# Nanobody variants against a GyrI-like domain-containing protein

The target was a GyrI-like domain-containing protein from the Terrabacteria group.

Target sequence: MNVKYEAKPAMTFIGYHTEIRPEEGYQKCPEFWDKEYAAKYARLWQTMKPETEVEKAILENGIGMFAICAESKNGFEYWIAGMYQGGDVPQGLELYSFPASDWAVFTAKGPMPGSLQTLNTAVWKEWFPNDGQRYGANGTATLEVYSAGNPQSPDYECGMWVPVQGIRGRVL

Starting nanobody, numbered sequentially rather than by an antibody scheme: QLQLVESGGGLVQAGGSMRLSCAASRNVSFFLTGWHRQAPGKQRELVAKIFLDGTFYADSVKGRFTISRDNTKNTVYLQMNSLKVEDTAVYYCAAFFSFVPKSYWGQGTQVTVSS

Computed backbone of the complex, before any changes:
Amino acid sequence: MNVKYEAKPAMTFIGYHTEIRPEEGYQKCPEFWDKEYAAKYARLWQTMKPETEVEKAILENGIGMFAICAESKNGFEYWIAGMYQGGDVPQGLELYSFPASDWAVFTAKGPMPGSLQTLNTAVWKEWFPNDGQRYGANGTATLEVYSAGNPQSPDYECGMWVPVQGIRGRVL
Amino acid sequence: QLQLVESGGGLVQAGGSMRLSCAASRNVSFFLTGWHRQAPGKQRELVAKIFLDGTFYADSVKGRFTISRDNTKNTVYLQMNSLKVEDTAVYYCAAFFSFVPKSYWGQGTQVTVSS
């Protein structure tokens, strides 16, 4: 598994979310993308003419380039998000902020959703109990990172960013 | 939040057996749970882990240790047979969530194997 460790500045994201139980993640996360992003904003992407404040924010902040998996009482809160550019936050959207920290950065290549799901399984089952503990992986959320282009391409790239406590030291 | 409490450690002669228990404060069936150990002057190492119906064992304990789970009691067990002096360590119960980097650790229980 290829992982890089990088320092990143504080980041704020804007988006919308739903609750997902962990056992349903591989089914419900793609459904959320299909129903609450692709289908819902199909006209916006065809015309590039926003008609609501939410649609303006989608274009201005690149909502859809990130997902967030955030801690929740009964599972995780799953966001469709973009990096916040500082403008108004319309009703129906919320902010999520990360402090400056170190991050484990993972990349995957291949068509969605299988490429990301294979990476996600390896990160949580293999990396997190082992090297993740060495680097002090801990936090309230993680990021999924998407690239532009065709997500069904065999060359499509996506990734995961996981917050960590130390780049060089043992933390156990 | 999730609390983990280990029990069952102590002193045992080489060749003996011991069972460790890890009581969880709630259901952990959707966590990757298991046991790690740390001998004096060494790094903490994975001993065994269990997720749903799959198990994994470190090579040094394979065939001697068995991890199991009782979901009705929210308890994970480590049965340790044919114990060796090199099994002497503090044993920690751990549970790892998915999608969010949350891990939970017990306080540890001492296992001492005398020759």

Every structure and binding effect described here was predicted by computation, not measured.

## Trial 1: V100→T and P101→Y

Together, these CDR3 mutations were predicted to weaken binding greatly relative to the starting nanobody, which served as the reference. Binder V100 had packed against target C69, A70, E71 and T140. Binder P101 had lain against a patch including target W124, F128 and V162, with a backbone hydrogen bond to G139. The variant could not be placed reliably on the target, and this trial alone could not apportion the blame.

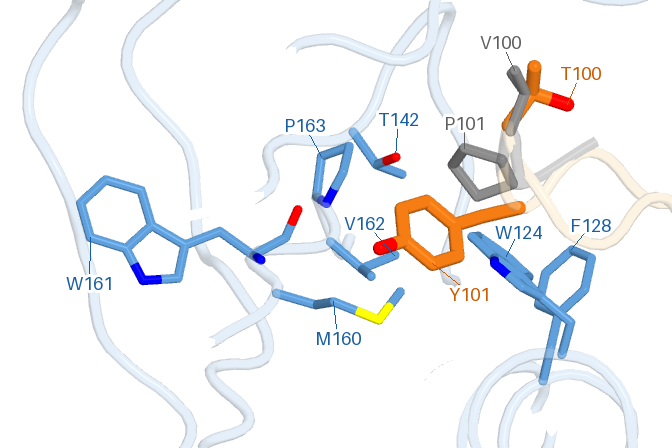
V100→T and P101→Y laid onto the reference pose near target W124, F128 and V162, with old side chains gray, new ones orange and target residues blue. Here and below, any dashes link polar atoms that lie close in one sampled model; the discussion ignores those that don't recur across predictions.

## Trial 2: S98→P

Proline at CDR3 position 98 was predicted to be strongly deleterious. The serine had rested against target W124, and no dependable pose emerged without it. Proline removes both the hydroxyl and the backbone amide hydrogen while restricting the loop's shape, any of which might have mattered.

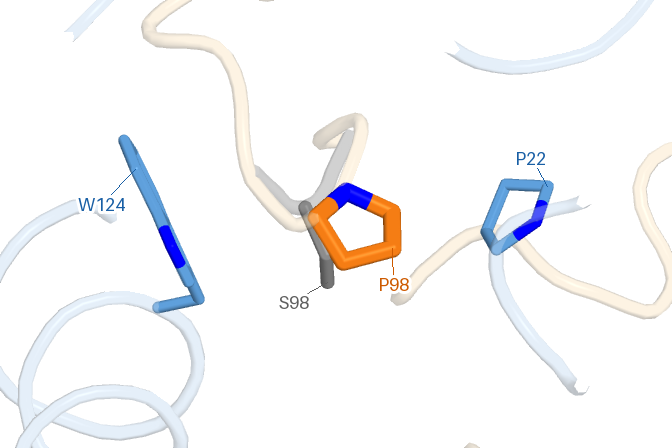
S98→P beside target P22 and W124.

## Trial 3: K49→F

With this CDR2 mutation, the modelled interface deteriorated sharply. Binder K49 had donated a hydrogen bond to the backbone of target K125. A phenyl ring cannot do so, which may explain the result, although the variant's own position was uncertain.

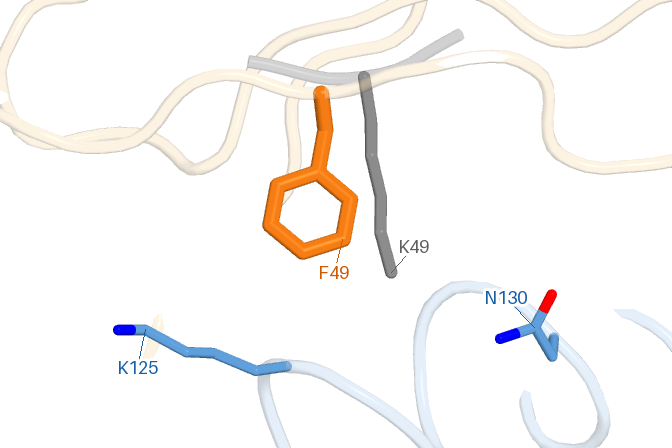
K49→F with target K125 and N130.

## Trial 4: V100→Y

Tyrosine at CDR3 position 100 was expected to hurt binding, though less severely than the preceding mutations. Its contacts could not be assigned with confidence. The compact valine had fitted against target C69, A70, E71 and T140, a site that perhaps had little room for an aromatic ring.

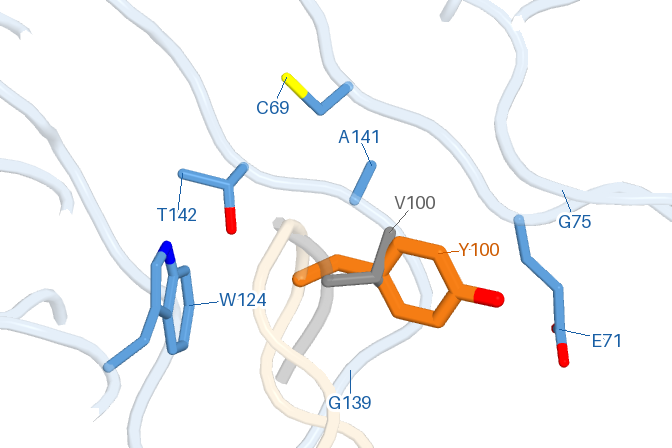
V100→Y among target residues including C69, E71 and T142.

## Trial 5: F99→L

The modelled interaction got much weaker when leucine replaced F99 in CDR3. The ring had packed against target P22, Y26, C69, F76 and N120, while its backbone hydrogen-bonded to T142. Leucine gave no trustworthy pose. It is hydrophobic too, so the size and flatness of phenylalanine probably mattered.

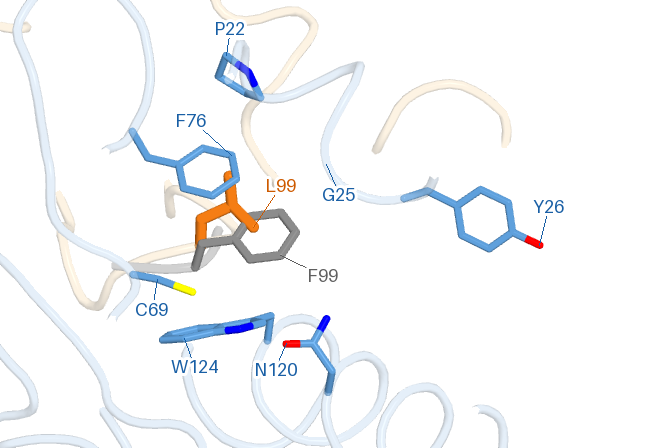
F99→L near target P22, Y26, C69, F76 and N120.

## Trial 6: S98→D and K102→Y

This CDR3 pair was predicted to be highly deleterious. In the reference, binder S98 touched target W124, and binder K102 formed a salt bridge with target E71. Either a carboxylate beside the tryptophan or the loss of the charge pair could have been costly, but neither was isolated, and the variant's binding mode was unresolved.

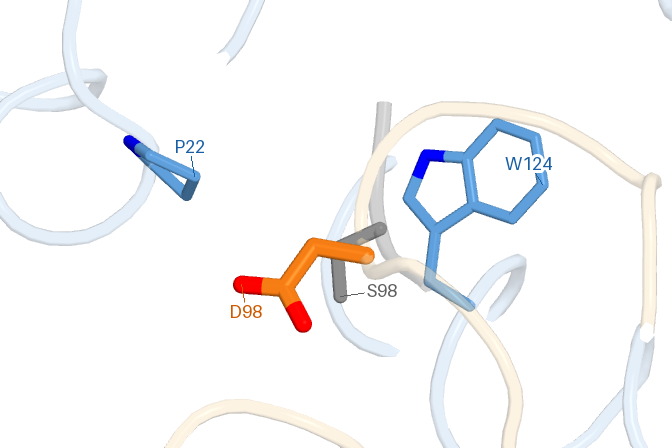
S98→D laid onto the reference pose near target P22 and W124.

## Trial 7: S98→G

Glycine at binder position 98 was predicted to weaken binding markedly. It removed the side chain that had met target W124 and left no credible pose. Since both flexible glycine and rigid proline fared poorly, the serine side chain itself seemed to contribute.

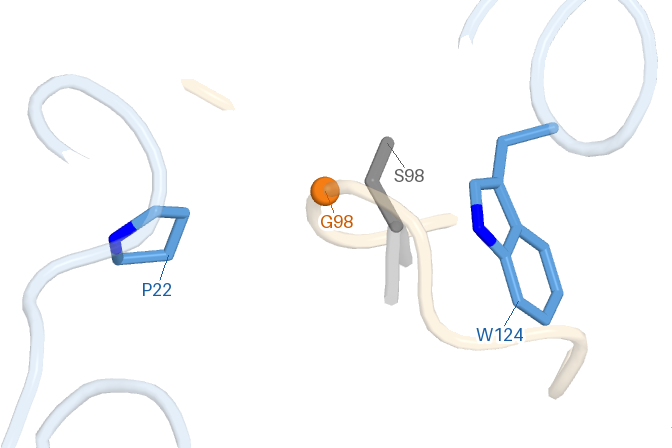
S98→G superimposed on the reference pose, with target P22 and W124.

## Trial 8: Y104→M

Methionine at CDR3 position 104 made the modelled interaction far weaker. The tyrosine had only grazed target E71, and the variant could not be positioned reliably, so the contacts did not explain the loss. The ring may have supported the loop's own conformation.

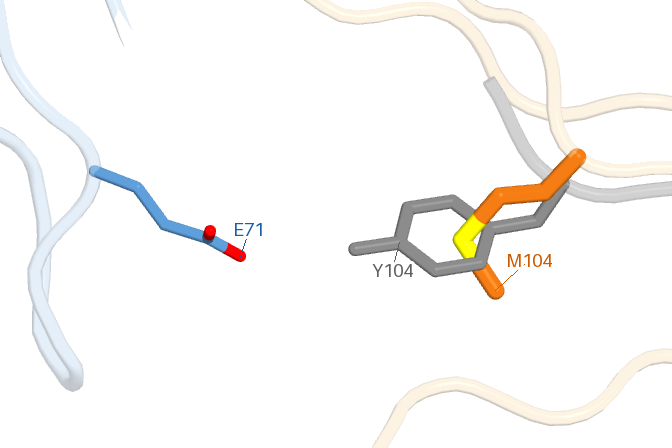
Y104→M laid onto the reference pose beside target E71.

## Trial 9: P101→Y

On its own, P101→Y in CDR3 was predicted to strengthen binding. The tyrosine gave up proline's contacts with the target's A137–G139 loop and P163, but kept those with W124, F128, T142 and V162 and reached V123 and M160. It also hydrogen-bonded to target N120 and to the backbone of N120 and W124. A large ring with a polar tip apparently suited this hydrophobic site bordered by a helix.

Elsewhere, binder L32 and F51 gained packing against target W124, and binder D53 formed a salt bridge with target K125, while binder F99 lost touch with target N120. The variant became the reference. In hindsight, the loss in trial 1 pointed to V100→T, either alone or in combination with the tyrosine.

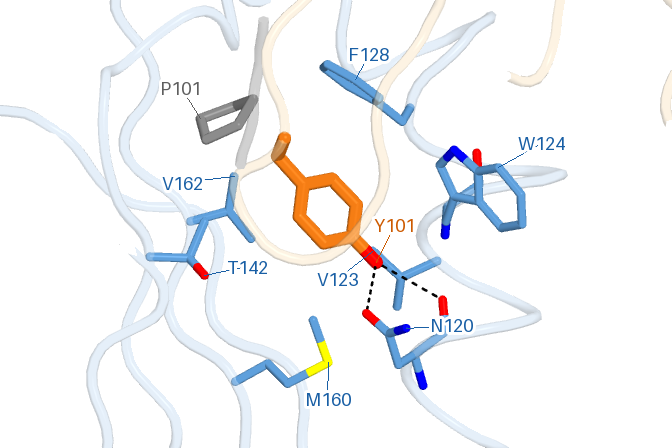
P101→Y with target N120, V123, W124, F128, T142, M160 and V162.

## Trial 10: F31→V

Against the new reference, this CDR1 mutation was expected to hurt binding badly. Binder F31 had made only glancing contact with target W124, too little to account for the effect, and the variant had no reliable pose. The phenylalanine might instead have braced the binder's loops.

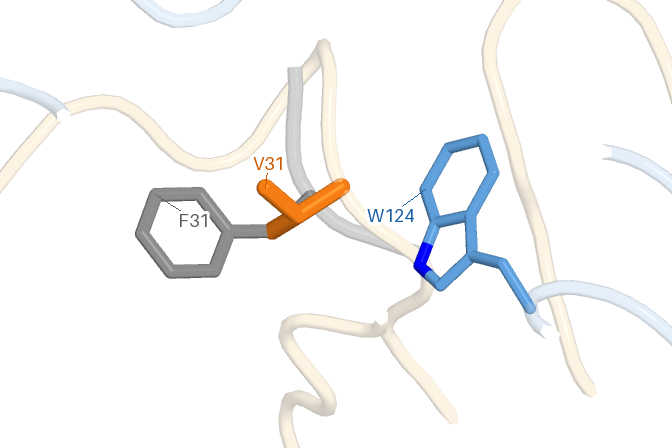
F31→V overlaid on the reference pose next to target W124.

## Trial 11: F96→Y

The modelled interface improved when CDR3 position 96 became tyrosine. Like phenylalanine, it packed against target F128, P129 and Q133 and made a backbone hydrogen bond to W124. Binder Y101 gained packing against target N120, whereas hydrogen bonds were lost from binder H36 to target P129 and from binder S103 and W105 to target Q133. These contacts offered no clear reason for the gain. F96→Y joined P101→Y in the reference.

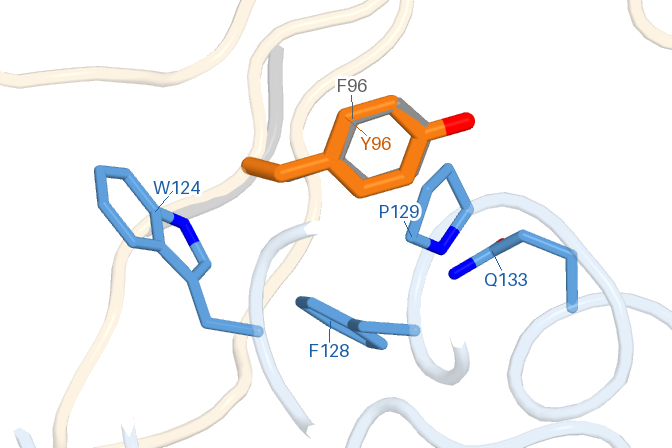
F96→Y with target W124, F128, P129 and Q133.

## Trial 12: Y96→E and S98→G

A large predicted weakening of binding followed these CDR3 mutations. Glutamate replaced the ring that had covered target F128 and P129. Glycine removed a serine that, in this reference, hydrogen-bonded to target N120 as well as touching W124. Both losses were plausible causes, but they could not be separated, and no convincing complex was obtained.

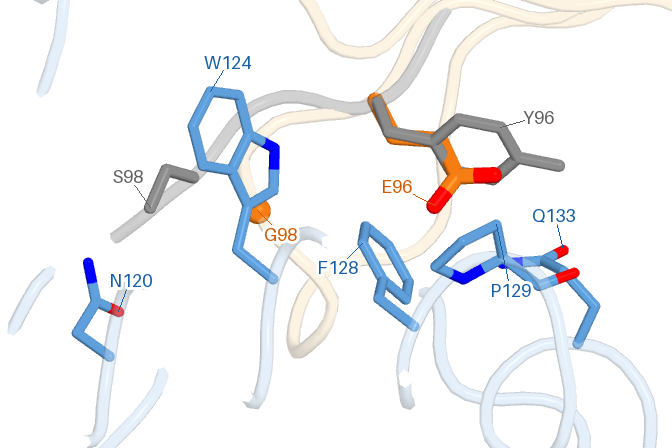
Y96→E and S98→G laid onto the reference pose near target N120, W124, F128, P129 and Q133.

## Trial 13: F31→R

Arginine at CDR1 position 31 was predicted to be severely deleterious. As with valine, the pose was uncertain, and the original faint contact with target W124 explained little. The poor showing of both a small hydrophobic residue and a long charged one was consistent with a structural role for the ring.

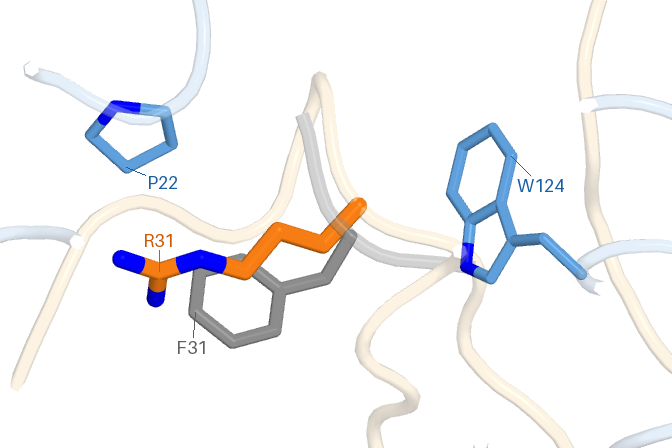
F31→R superimposed on the reference pose near target P22 and W124.

## Trial 14: S98→T

This CDR3 mutation was predicted to be roughly neutral. Threonine preserved the hydrogen bond to target N120 and the packing against W124. Nearby, binder F99 gained contact with target P22 and N120, while binder F97 lost target F76 and binder Y101 stopped packing against target N120. Unlike proline, aspartate and glycine, threonine retains a hydroxyl, which probably explained the tolerance. The reference kept serine.

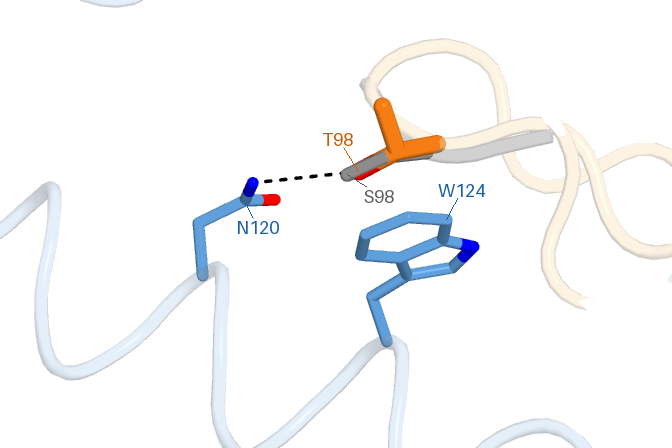
S98→T beside target N120 and W124.

## Trial 15: Y101→I

The modelled interface deteriorated greatly with isoleucine at CDR3 position 101. No reliable placement was found, but this side chain could not reproduce tyrosine's hydrogen bonding to the target helix at N120 and W124. Like proline, it also lacked an aromatic ring, suggesting that hydrophobicity alone was insufficient.

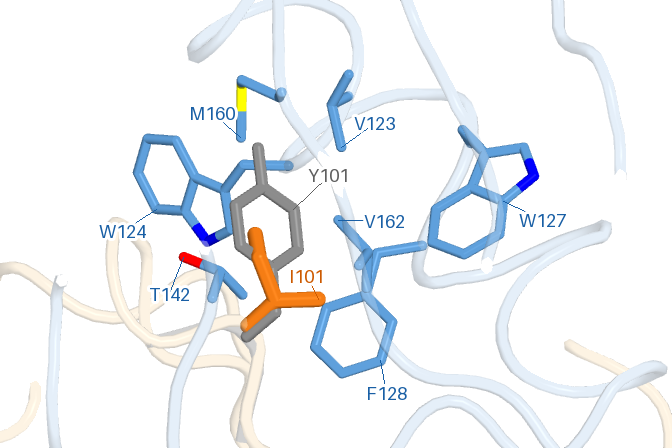
Y101→I among target residues including V123, W124, F128 and M160.

## Trial 16: F51→S and F97→M

These mutations, in CDR2 and CDR3 respectively, were together predicted to be beneficial. Binder F51 had packed against target W124 and K125, whereas serine only brushed K125. Methionine retained the contacts of binder F97 with target P22, G75 and F76. Binder Q1 gained hydrogen bonds to the backbone of target S72 and K73, and binder F99 gained packing against target P22, while binder Y101 lost its packing against target N120.

The slimmer side chains may have let the nanobody settle differently, but neither mutation could be credited alone. Both were carried forward.

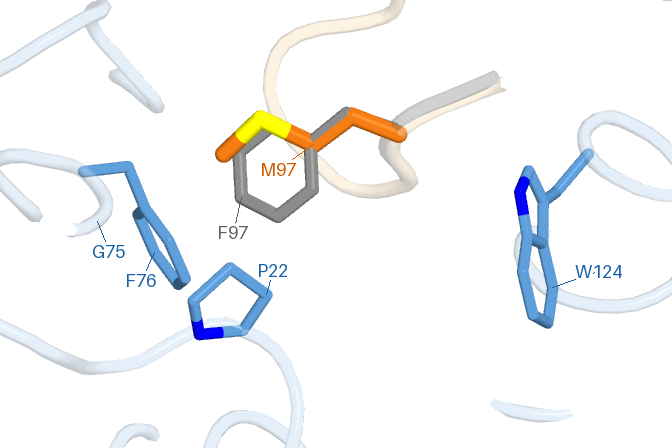
F97→M with target P22, G75, F76 and W124.

## The final design and what the predictions favored

The best design carried F51→S, F96→Y, F97→M and P101→Y. Its interface was modelled with confidence, and its predicted binding was far stronger than that of the starting nanobody.

Final sequence: QLQLVESGGGLVQAGGSMRLSCAASRNVSFFLTGWHRQAPGKQRELVAKISLDGTFYADSVKGRFTISRDNTKNTVYLQMNSLKVEDTAVYYCAAYMSFVYKSYWGQGTQVTVSS

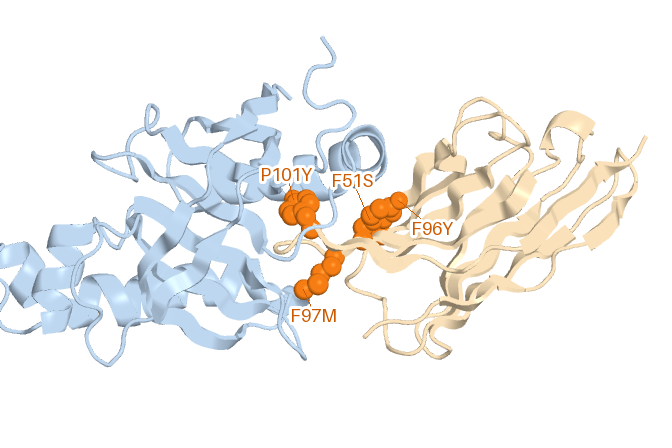
The whole final complex, with the target pale blue, the binder pale orange and the side chains that differ from the start as orange spheres.

The predictions favored an interface carried by binder positions 96–102. Tyrosine suited position 101, where it combined packing around target W124 and F128 with hydrogen bonds to the helix. Position 99 called for phenylalanine against target Y26 and F76, position 100 for compact valine, and position 98 for serine or threonine beside target N120. Tyrosine was preferred at 96, and methionine at 97 was favored in combination with serine at 51.

Around this core, binder K49, D53 and K102 formed salt bridges with target E126, K125 and E71, respectively, although only K49 was varied alone. The predictions argued against phenylalanine at binder position 49, losing the hydroxyl at 98, a bulky ring at 100, and aliphatic replacements at 99 or 101. They also favored keeping the binder's aromatic F31 and Y104, even though these scarcely met the target.